# Interface mutations in a nanobody designed against ZapA

The target is the cell division protein ZapA from a Bacillota bacterium.

Target sequence: MGEDRNKVNVRIFGEEYTLKGRANPEYIKEIAHYVDAIMQEIKERNPKLASTQVAVLAAVNIADLYFTSRWNEKGWAAREKGDDKPEGGEE

Starting nanobody, numbered sequentially rather than by an antibody scheme: QVKLEESGGGSVQAGGSLRLSCAASGHISRAHPMGWFRQVPGKEREGVARILLLLDRTWYADSVRDRFTISQDNAKNTVYLQMNSLKLEDTAIYYCTLEQIFVSPGLERRIVWGQGTQVTVSS

Computed backbone of the complex, before any changes:
């Protein structure tokens, strides 16, 4: 609404985007950097994925980080009961 | 494979301090959070502190927020937990963690755990 905002040019997964918004430009660059890092890791670990699949998995990981950012409210252990054992470093 | 090696545990009187270290070996991505969980015998493990290495963003359990500090040394692939003003209820086994991300459906392991280090706080 009349708040011409910062335009920030970022590169995510090899493509350039212009992001507009009220947020601090450094913050916008920071989130783009994180999205890029996640997508790069997914592609490295599974090179056969198409770019759209990489983007979907990145979104899943970001959603997971968002929901688990409240460790003190719901307890990380509740999410891990059936997934991992406390054996540490195995594999 | 990534392996985590904790050190720094031990016994201390209430009000004292300890510093835990966790060195990661192997290939790690800094996009994966690292952190600390603790377990009191007979209770579920609980998250204590978490750091996203790439952005140096930190999260803490409410019970420790004012007393514990998680930090990193990028040159050494090491994460630290500075525990100040220790209380009896902080007595637990502390586990270092590395959170793996989903890279495909059916990922079997999401968290790499260290072997744990005992912290005992006495009055």
């Amino acid at each position: 609404m009349g708040e011409d905002r910062n335009k920030v040019n970022v590169r995510i997964f090899g493509e350039e985007y212009t992001l507009k918004g009220r947020a601090n430009p450094e913050y916008i660059k920071e989130i783009a950097h994180y999205v890029d890092a996640i997508m790069q890791e997914i592609k490295e670990r599974n090179p056969k994925l198409a770019s759209t699949q990489v983007a979907v998995l990145a979104a899943v990981n970001i959603a997971d980080l968002y929901f688990t950012s409240r460790w003190n409210e719901k307890g990380w252990a509740a999410r891990e009961k059936g997934d991992d054992k406390p054996e540490g470093g195995e594999e | 494979q990534v392996k985590l090696e904790e050190s720094g545990g031990g016994s201390v009187q209430a009000g004292g301090s300890l510093r835990l270290s966790c060195a990661a070996s192997g290939h790690i991505s800094r996009a994966h959070p690292m952190g600390w969980f603790r377990q009191v015998p007979g209770k579920e493990r609980e998250g204590v502190a978490r750091i996203l290495l790439l952005l140096d963003r930190t999260w803490y359990a409410d019970s420790v927020r004012d007393r514990f500090t998680i930090s990193q040394d990028n040159a050494k692939n090491t994460v630290y937990l500075q525990m100040n003003s220790l209380k009896l209820e902080d007595t637990a086994i502390y586990y270092c963690t590395l959170e793996q991300i989903f890279v495909s459906p059916g990922l079997e392991r999401r968290i790499v755990w260290g072997q744990g280090t005992q912290v005992t706080v006495s009055s």

All structures and binding outcomes described here are computed predictions, not experimental measurements.

## The CDR loops and their flanks

Trial 1 introduces I111L/V112I at the end of CDR3, and predicted binding is essentially unchanged from the baseline, the best design so far. Binder I111 packs against target E80 and forms a backbone hydrogen bond to D84, whereas leucine only grazes R79. Position 112 makes no steady contact with either side chain. Gains elsewhere, including a salt bridge from binder E99 to target R79, may offset the losses. The starting design remains the baseline.

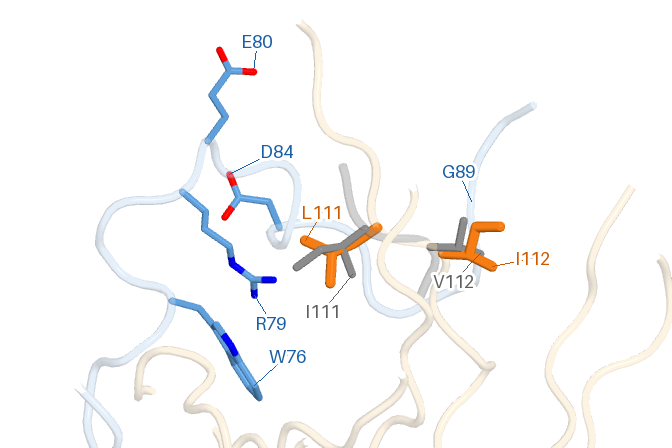
I111L/V112I near target W76, R79, E80 and D84, with old side chains in gray, new ones in orange and target residues in blue. These views use one predicted model apiece and draw its polar contacts as dashes; some don't hold up in repeat predictions, and the text doesn't count them.

With L52W/V112E in trial 2, predicted binding is weaker. Binder L52, in CDR2, rests against target Y34, while V112 has no steady partner. The variant cannot be placed on the target with confidence, so its contacts are unknown. Tryptophan may be too large beside Y34, but the new charge at 112 could also contribute. Neither mutation is kept.

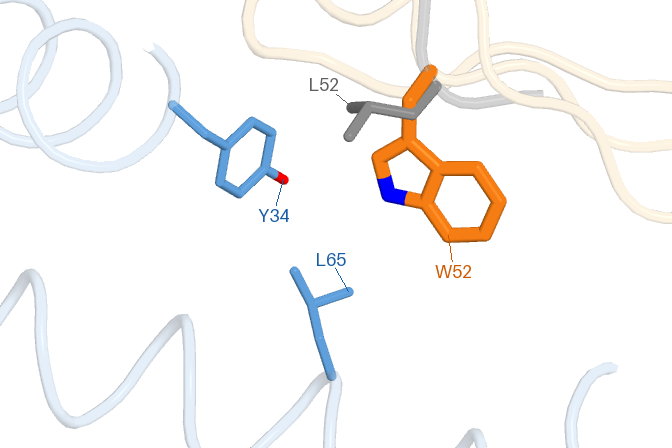
L52W with target Y34 and L65.

Trial 3, E99V/I101L in CDR3, leaves predicted binding about the same and is not adopted. Valine gives up the glancing contact of binder E99 with target W76. At 101, leucine retains isoleucine's packing on target E41 and N61 but loses I38. The pose shifts, and binder H27 replaces S29 and H32 as the hydrogen-bond partner of E41, suggesting that CDR1 has several comparable ways to engage this carboxylate.

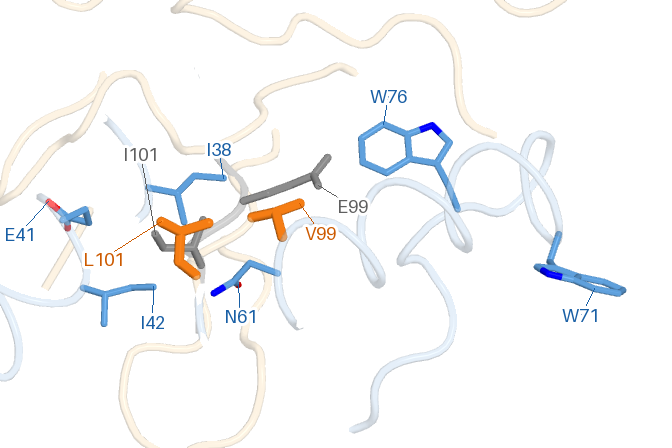
I101L and E99V with target I38, E41, N61 and W76.

In trial 4, the CDR3 mutation F102M makes no appreciable difference to predicted binding. Methionine keeps the backbone hydrogen bond to target N61, packs on N61 and D64 as phenylalanine does, and also reaches V60, although the CDR1 hydrogen bonds to target E41 are lost. A long nonpolar side chain apparently serves as well as a ring here. The baseline retains F102.

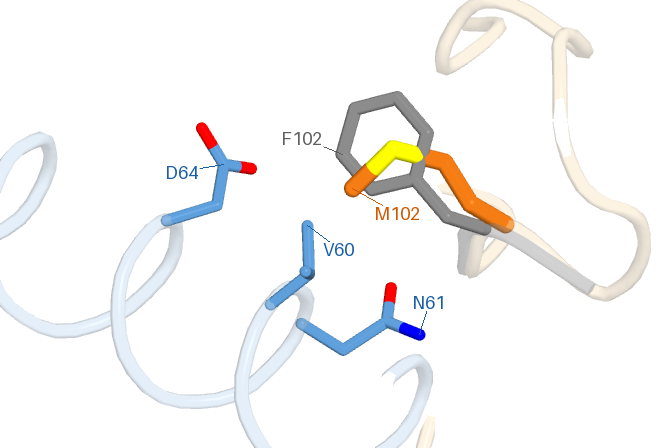
F102M with target V60, N61 and D64.

Trial 5 combines P33I in CDR1 with G106S in CDR3, and predicted binding is greatly improved. Direct contacts do not explain the gain: residue 33 only brushes target L65 before and after, and residue 106 has no steady partner. The pose shifts, binder H27 takes over hydrogen bonding to target E41, and binder R50 loses its bond to target T68, but a similar H27 switch brought no benefit in trial 3. Replacing proline and glycine may alter the loops' preferred shapes, though neither mutation can be credited alone. Both enter the baseline.

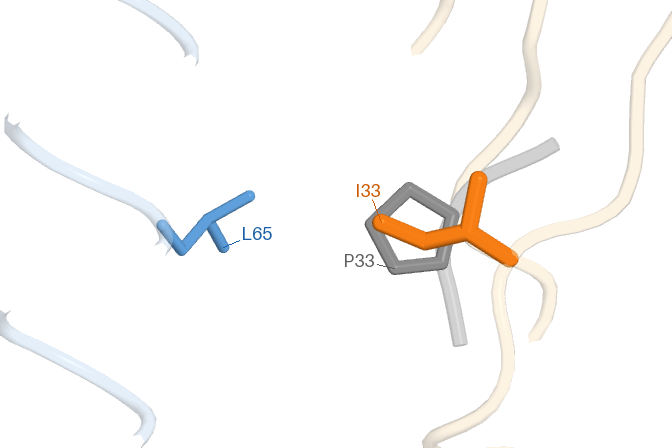
P33I with target L65.

For L52F/I101F in trial 6, predicted binding is much weaker, and the pair is discarded. In the baseline, binder L52 packs on target Y34, and I101 on target I38 and E41. No reliable pose emerges with phenylalanines in their place. The rigid rings may crowd this helical face, as tryptophan at 52 may have in trial 2, but neither position has been varied alone.

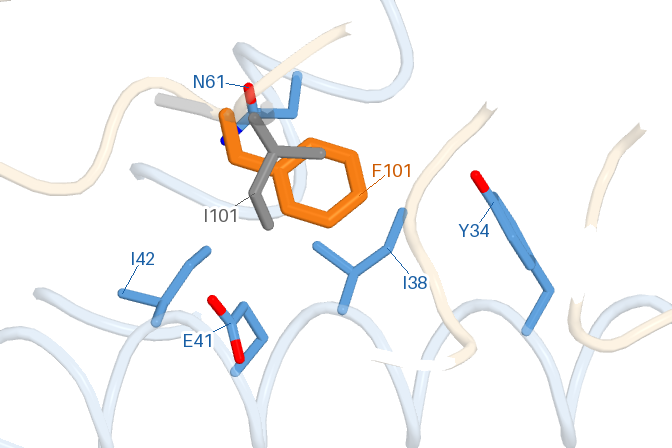
I101F with target Y34, I38, E41, I42 and N61.

## CDR3 and the target helices

Trial 7 tests P105F in CDR3, and predicted binding is improved. Proline contacts only target L49, whereas phenylalanine keeps that contact and extends across Q53, V56 and L57. Because this is a single mutation, the gain belongs to position 105, and it probably comes from covering a largely hydrophobic patch that the compact proline cannot span. F105 joins the baseline.

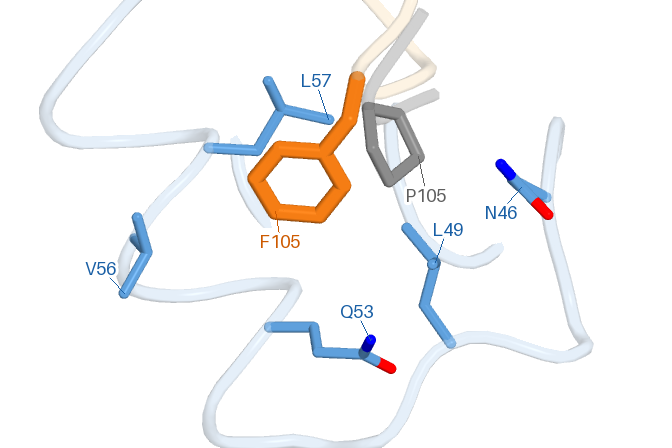
P105F with target L49, Q53, V56 and L57.

The CDR3 pair F102A/R109F, in trial 8, is computed to be unfavorable. Alanine preserves the backbone hydrogen bond to target N61 but loses the ring's packing on N61 and D64. Phenylalanine at 109 lies against target D64 without replacing arginine's salt bridge, although it removes a close approach of like charges at target R79. Binder I101 also loses target I38. Lost packing, the lost ion pair or both could account for the decline, and the baseline stands.

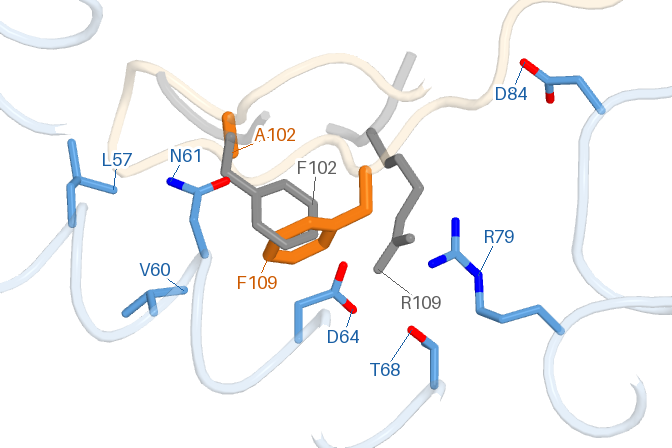
R109F and F102A with target N61, D64 and R79.

With H32Y/I101L in trial 9, predicted binding is stronger. Binder H32, in CDR1, makes only a marginal contact with target E41, while the longer tyrosine packs against it and hydrogen-bonds to it. Leucine at 101 keeps the contacts with target I38 and E41 and adds N61. Since I101L gave no gain in trial 3, tyrosine is a plausible contributor, but that trial had a different background and partner mutation. Both mutations are carried forward.

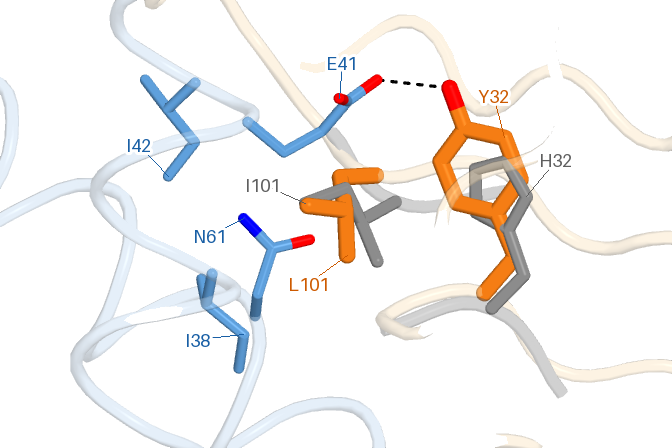
I101L and H32Y with target I38, E41, I42 and N61.

Trial 10 makes L101I/F102R, which reduces predicted binding and is not retained. The restored isoleucine keeps leucine's contacts and adds target I42, and in the shifted pose binder Y32 gains a hydrogen bond to target R45. Arginine at 102 holds the backbone bond to target N61 but loses the packing on N61 and D64, and forms no salt bridge with the nearby D64. As in trial 8, lost packing at 102 is a likely cause, though the reversion may contribute.

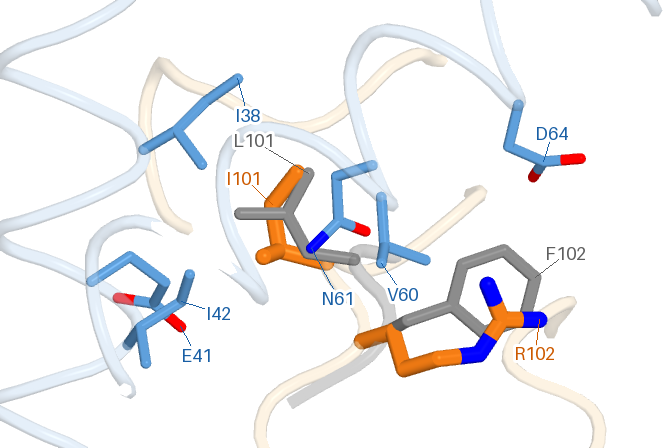
L101I and F102R with target I38, E41, I42, N61 and D64.

In trial 11, F102D/R109K is computed to be strongly unfavorable. Lysine maintains the salt bridge to target D64 and avoids arginine's close approach to target R79. Aspartate at 102 keeps only the backbone bond to target N61, and the pose shifts. Suspicion falls mainly on the aspartate, which both sacrifices packing and brings a negative charge toward D64, although lysine is not tested separately. F102 and R109 stay in the baseline.

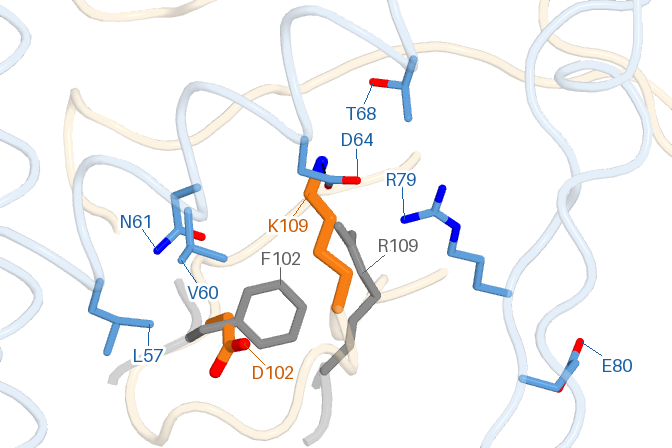
F102D and R109K with target N61, D64 and R79.

Trial 12 introduces S104R in CDR3, and predicted binding is sharply reduced. The binder's serine makes only light contact with target N46 and L57, and the arginine variant has no dependable pose. Light contact evidently does not imply spare room: a long, charged side chain may not fit here, or may distort the loop between binder F102 and F105. Serine is retained.

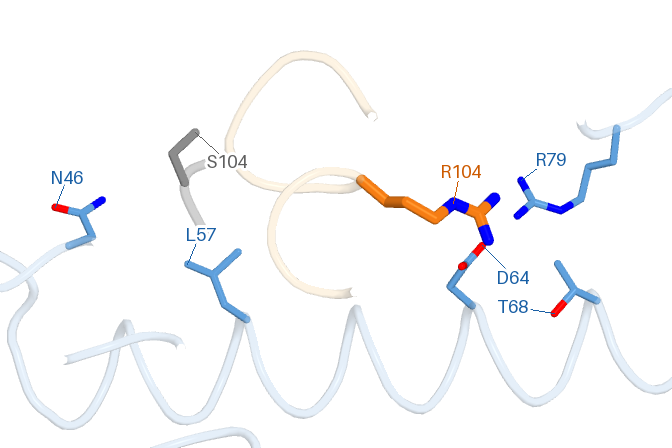
S104R, laid onto the baseline's pose, with target N46 and L57.

## CDR1 and CDR3 at neighboring target surfaces

Predicted binding is far weaker with I33H/L101W in trial 13. Binder I33 packs on target L65 in the current baseline, and histidine does likewise. Tryptophan keeps leucine's contacts with target I38, E41 and N61 and adds Y34 and L65. However, the pose shifts, and binder L55 and W59 lose their packing on target Y34 and S69, respectively. The large ring may gain its contacts by displacing CDR2, though the more polar histidine could share responsibility. The pair is dropped.

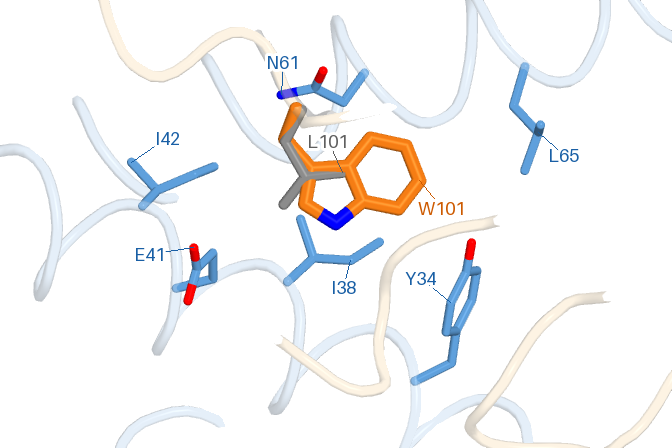
L101W with target Y34, I38, E41, N61 and L65.

Trial 14, S29D/L101D, greatly reduces predicted binding and is set aside. Binder S29 in CDR1 and L101 in CDR3 both pack on target E41, and L101 also covers target I38 and N61. The variant yields no trustworthy pose. Two new carboxylates beside a glutamate would be expected to repel it, and aspartate is a poor match for the nonpolar I38, but the separate effects are unresolved.

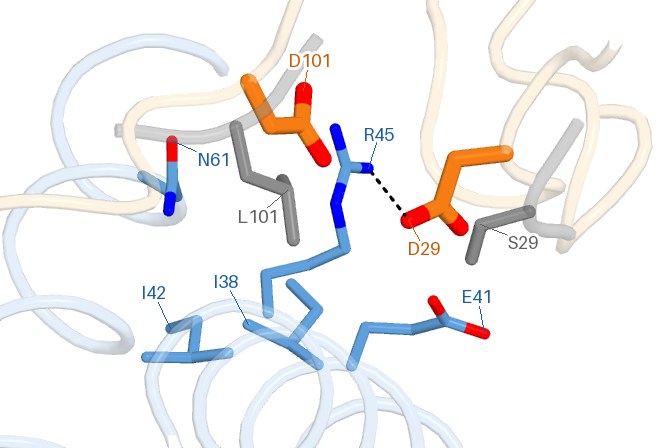
L101D and S29D with target I38, E41, R45 and N61.

After I33V/S104G in trial 15, predicted binding is practically unchanged. The shorter valine loosens the contact with target L65, while glycine, like serine, just touches target N46 and L57. This suggests that neither close packing at 33 nor the hydroxyl at 104 is essential. With no clear gain, the baseline keeps I33 and S104.

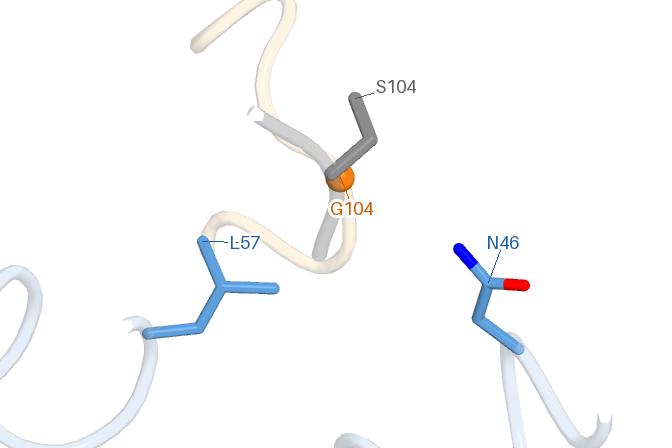
S104G with target N46 and L57.

Trial 16 pairs H27W in CDR1 with S104V, and the combination is computed to be highly unfavorable. Binder H27 hydrogen-bonds to target E41 and packs on target E41 and R45, whereas tryptophan retains only the E41 packing. Valine at 104 makes the same light contacts as serine. Elsewhere, binder A31 loses target I38 and binder L107 gains target V60. The lost histidine contacts offer one explanation, but a branched residue at 104 might also strain CDR3. Neither mutation is adopted.

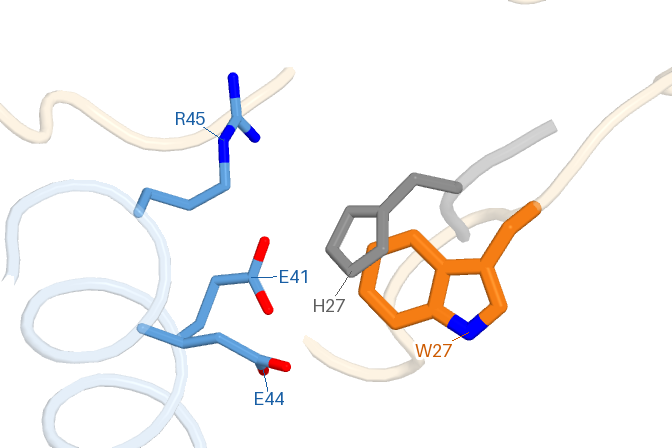
H27W with target E41, E44 and R45.

## CDR2 near target T68

In trial 17, the CDR2 mutation R50A weakens predicted binding. In the current baseline, binder R50 hydrogen-bonds to target T68 and packs on W76. Alanine still contacts W76 but has no polar side chain to offer T68. That lost bond is the simplest explanation, although the gain in trial 5 came without it, so it is probably helpful rather than indispensable. R50 is kept.

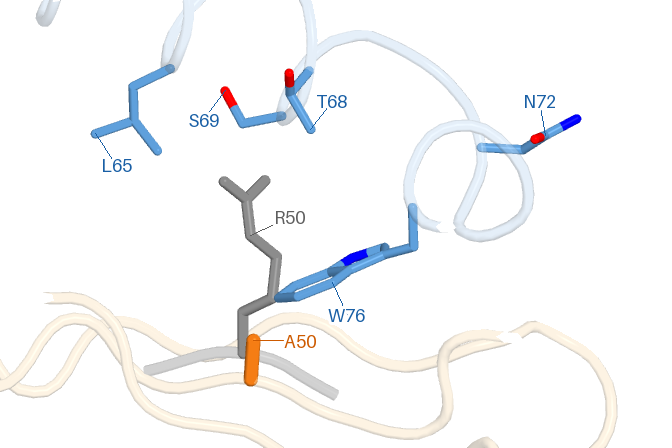
R50A with target T68 and W76.

## What the predictions favor against ZapA

The best design is the trial 9 variant, which carries H32Y, P33I, I101L, P105F and G106S. Its modelled interface is confident, and its predicted binding is much stronger than that of the starting nanobody.

Best design: QVKLEESGGGSVQAGGSLRLSCAASGHISRAYIMGWFRQVPGKEREGVARILLLLDRTWYADSVRDRFTISQDNAKNTVYLQMNSLKLEDTAIYYCTLEQLFVSFSLERRIVWGQGTQVTVSS

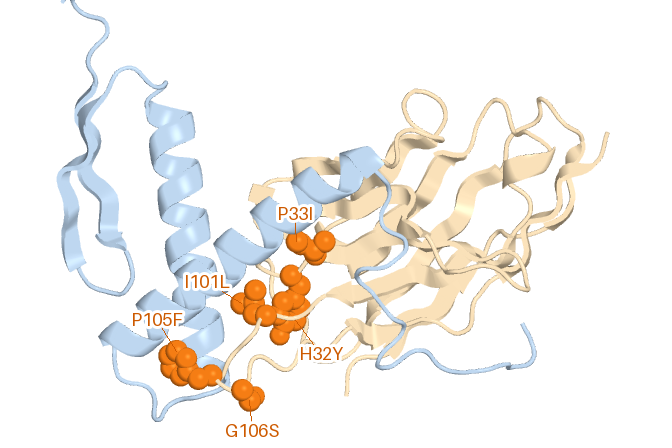
The whole final complex, with the target in pale blue, the binder in pale orange and the side chains that differ from the start as orange spheres.

The predictions favor nonpolar side chains of suitable size along CDR3: leucine or isoleucine at binder 101 against target I38, E41 and N61, phenylalanine or methionine at 102 against N61 and D64, and phenylalanine at 105 over Q53, V56 and L57. Position 104 appears to need a small residue such as serine or glycine. The pairing of binder I33 and S106 is also favored, possibly through loop shape.

Polar contacts surround this packing. In the best model, binder H27 and Y32 hydrogen-bond to target E41, binder R50 bonds to target T68, and binder R109 pairs with target D64. In CDR2, leucines 52, 54 and 55 cover target Y34, and W59 lies on target L65 and S69.

The predictions disfavor aromatic rings at binder 52 and 101, acidic residues near target E41 or D64, small or charged residues at 102, tryptophan at 27, arginine at 104 and alanine at 50. Only the last two of these are isolated by single mutations, so the rest remain inferences from paired changes.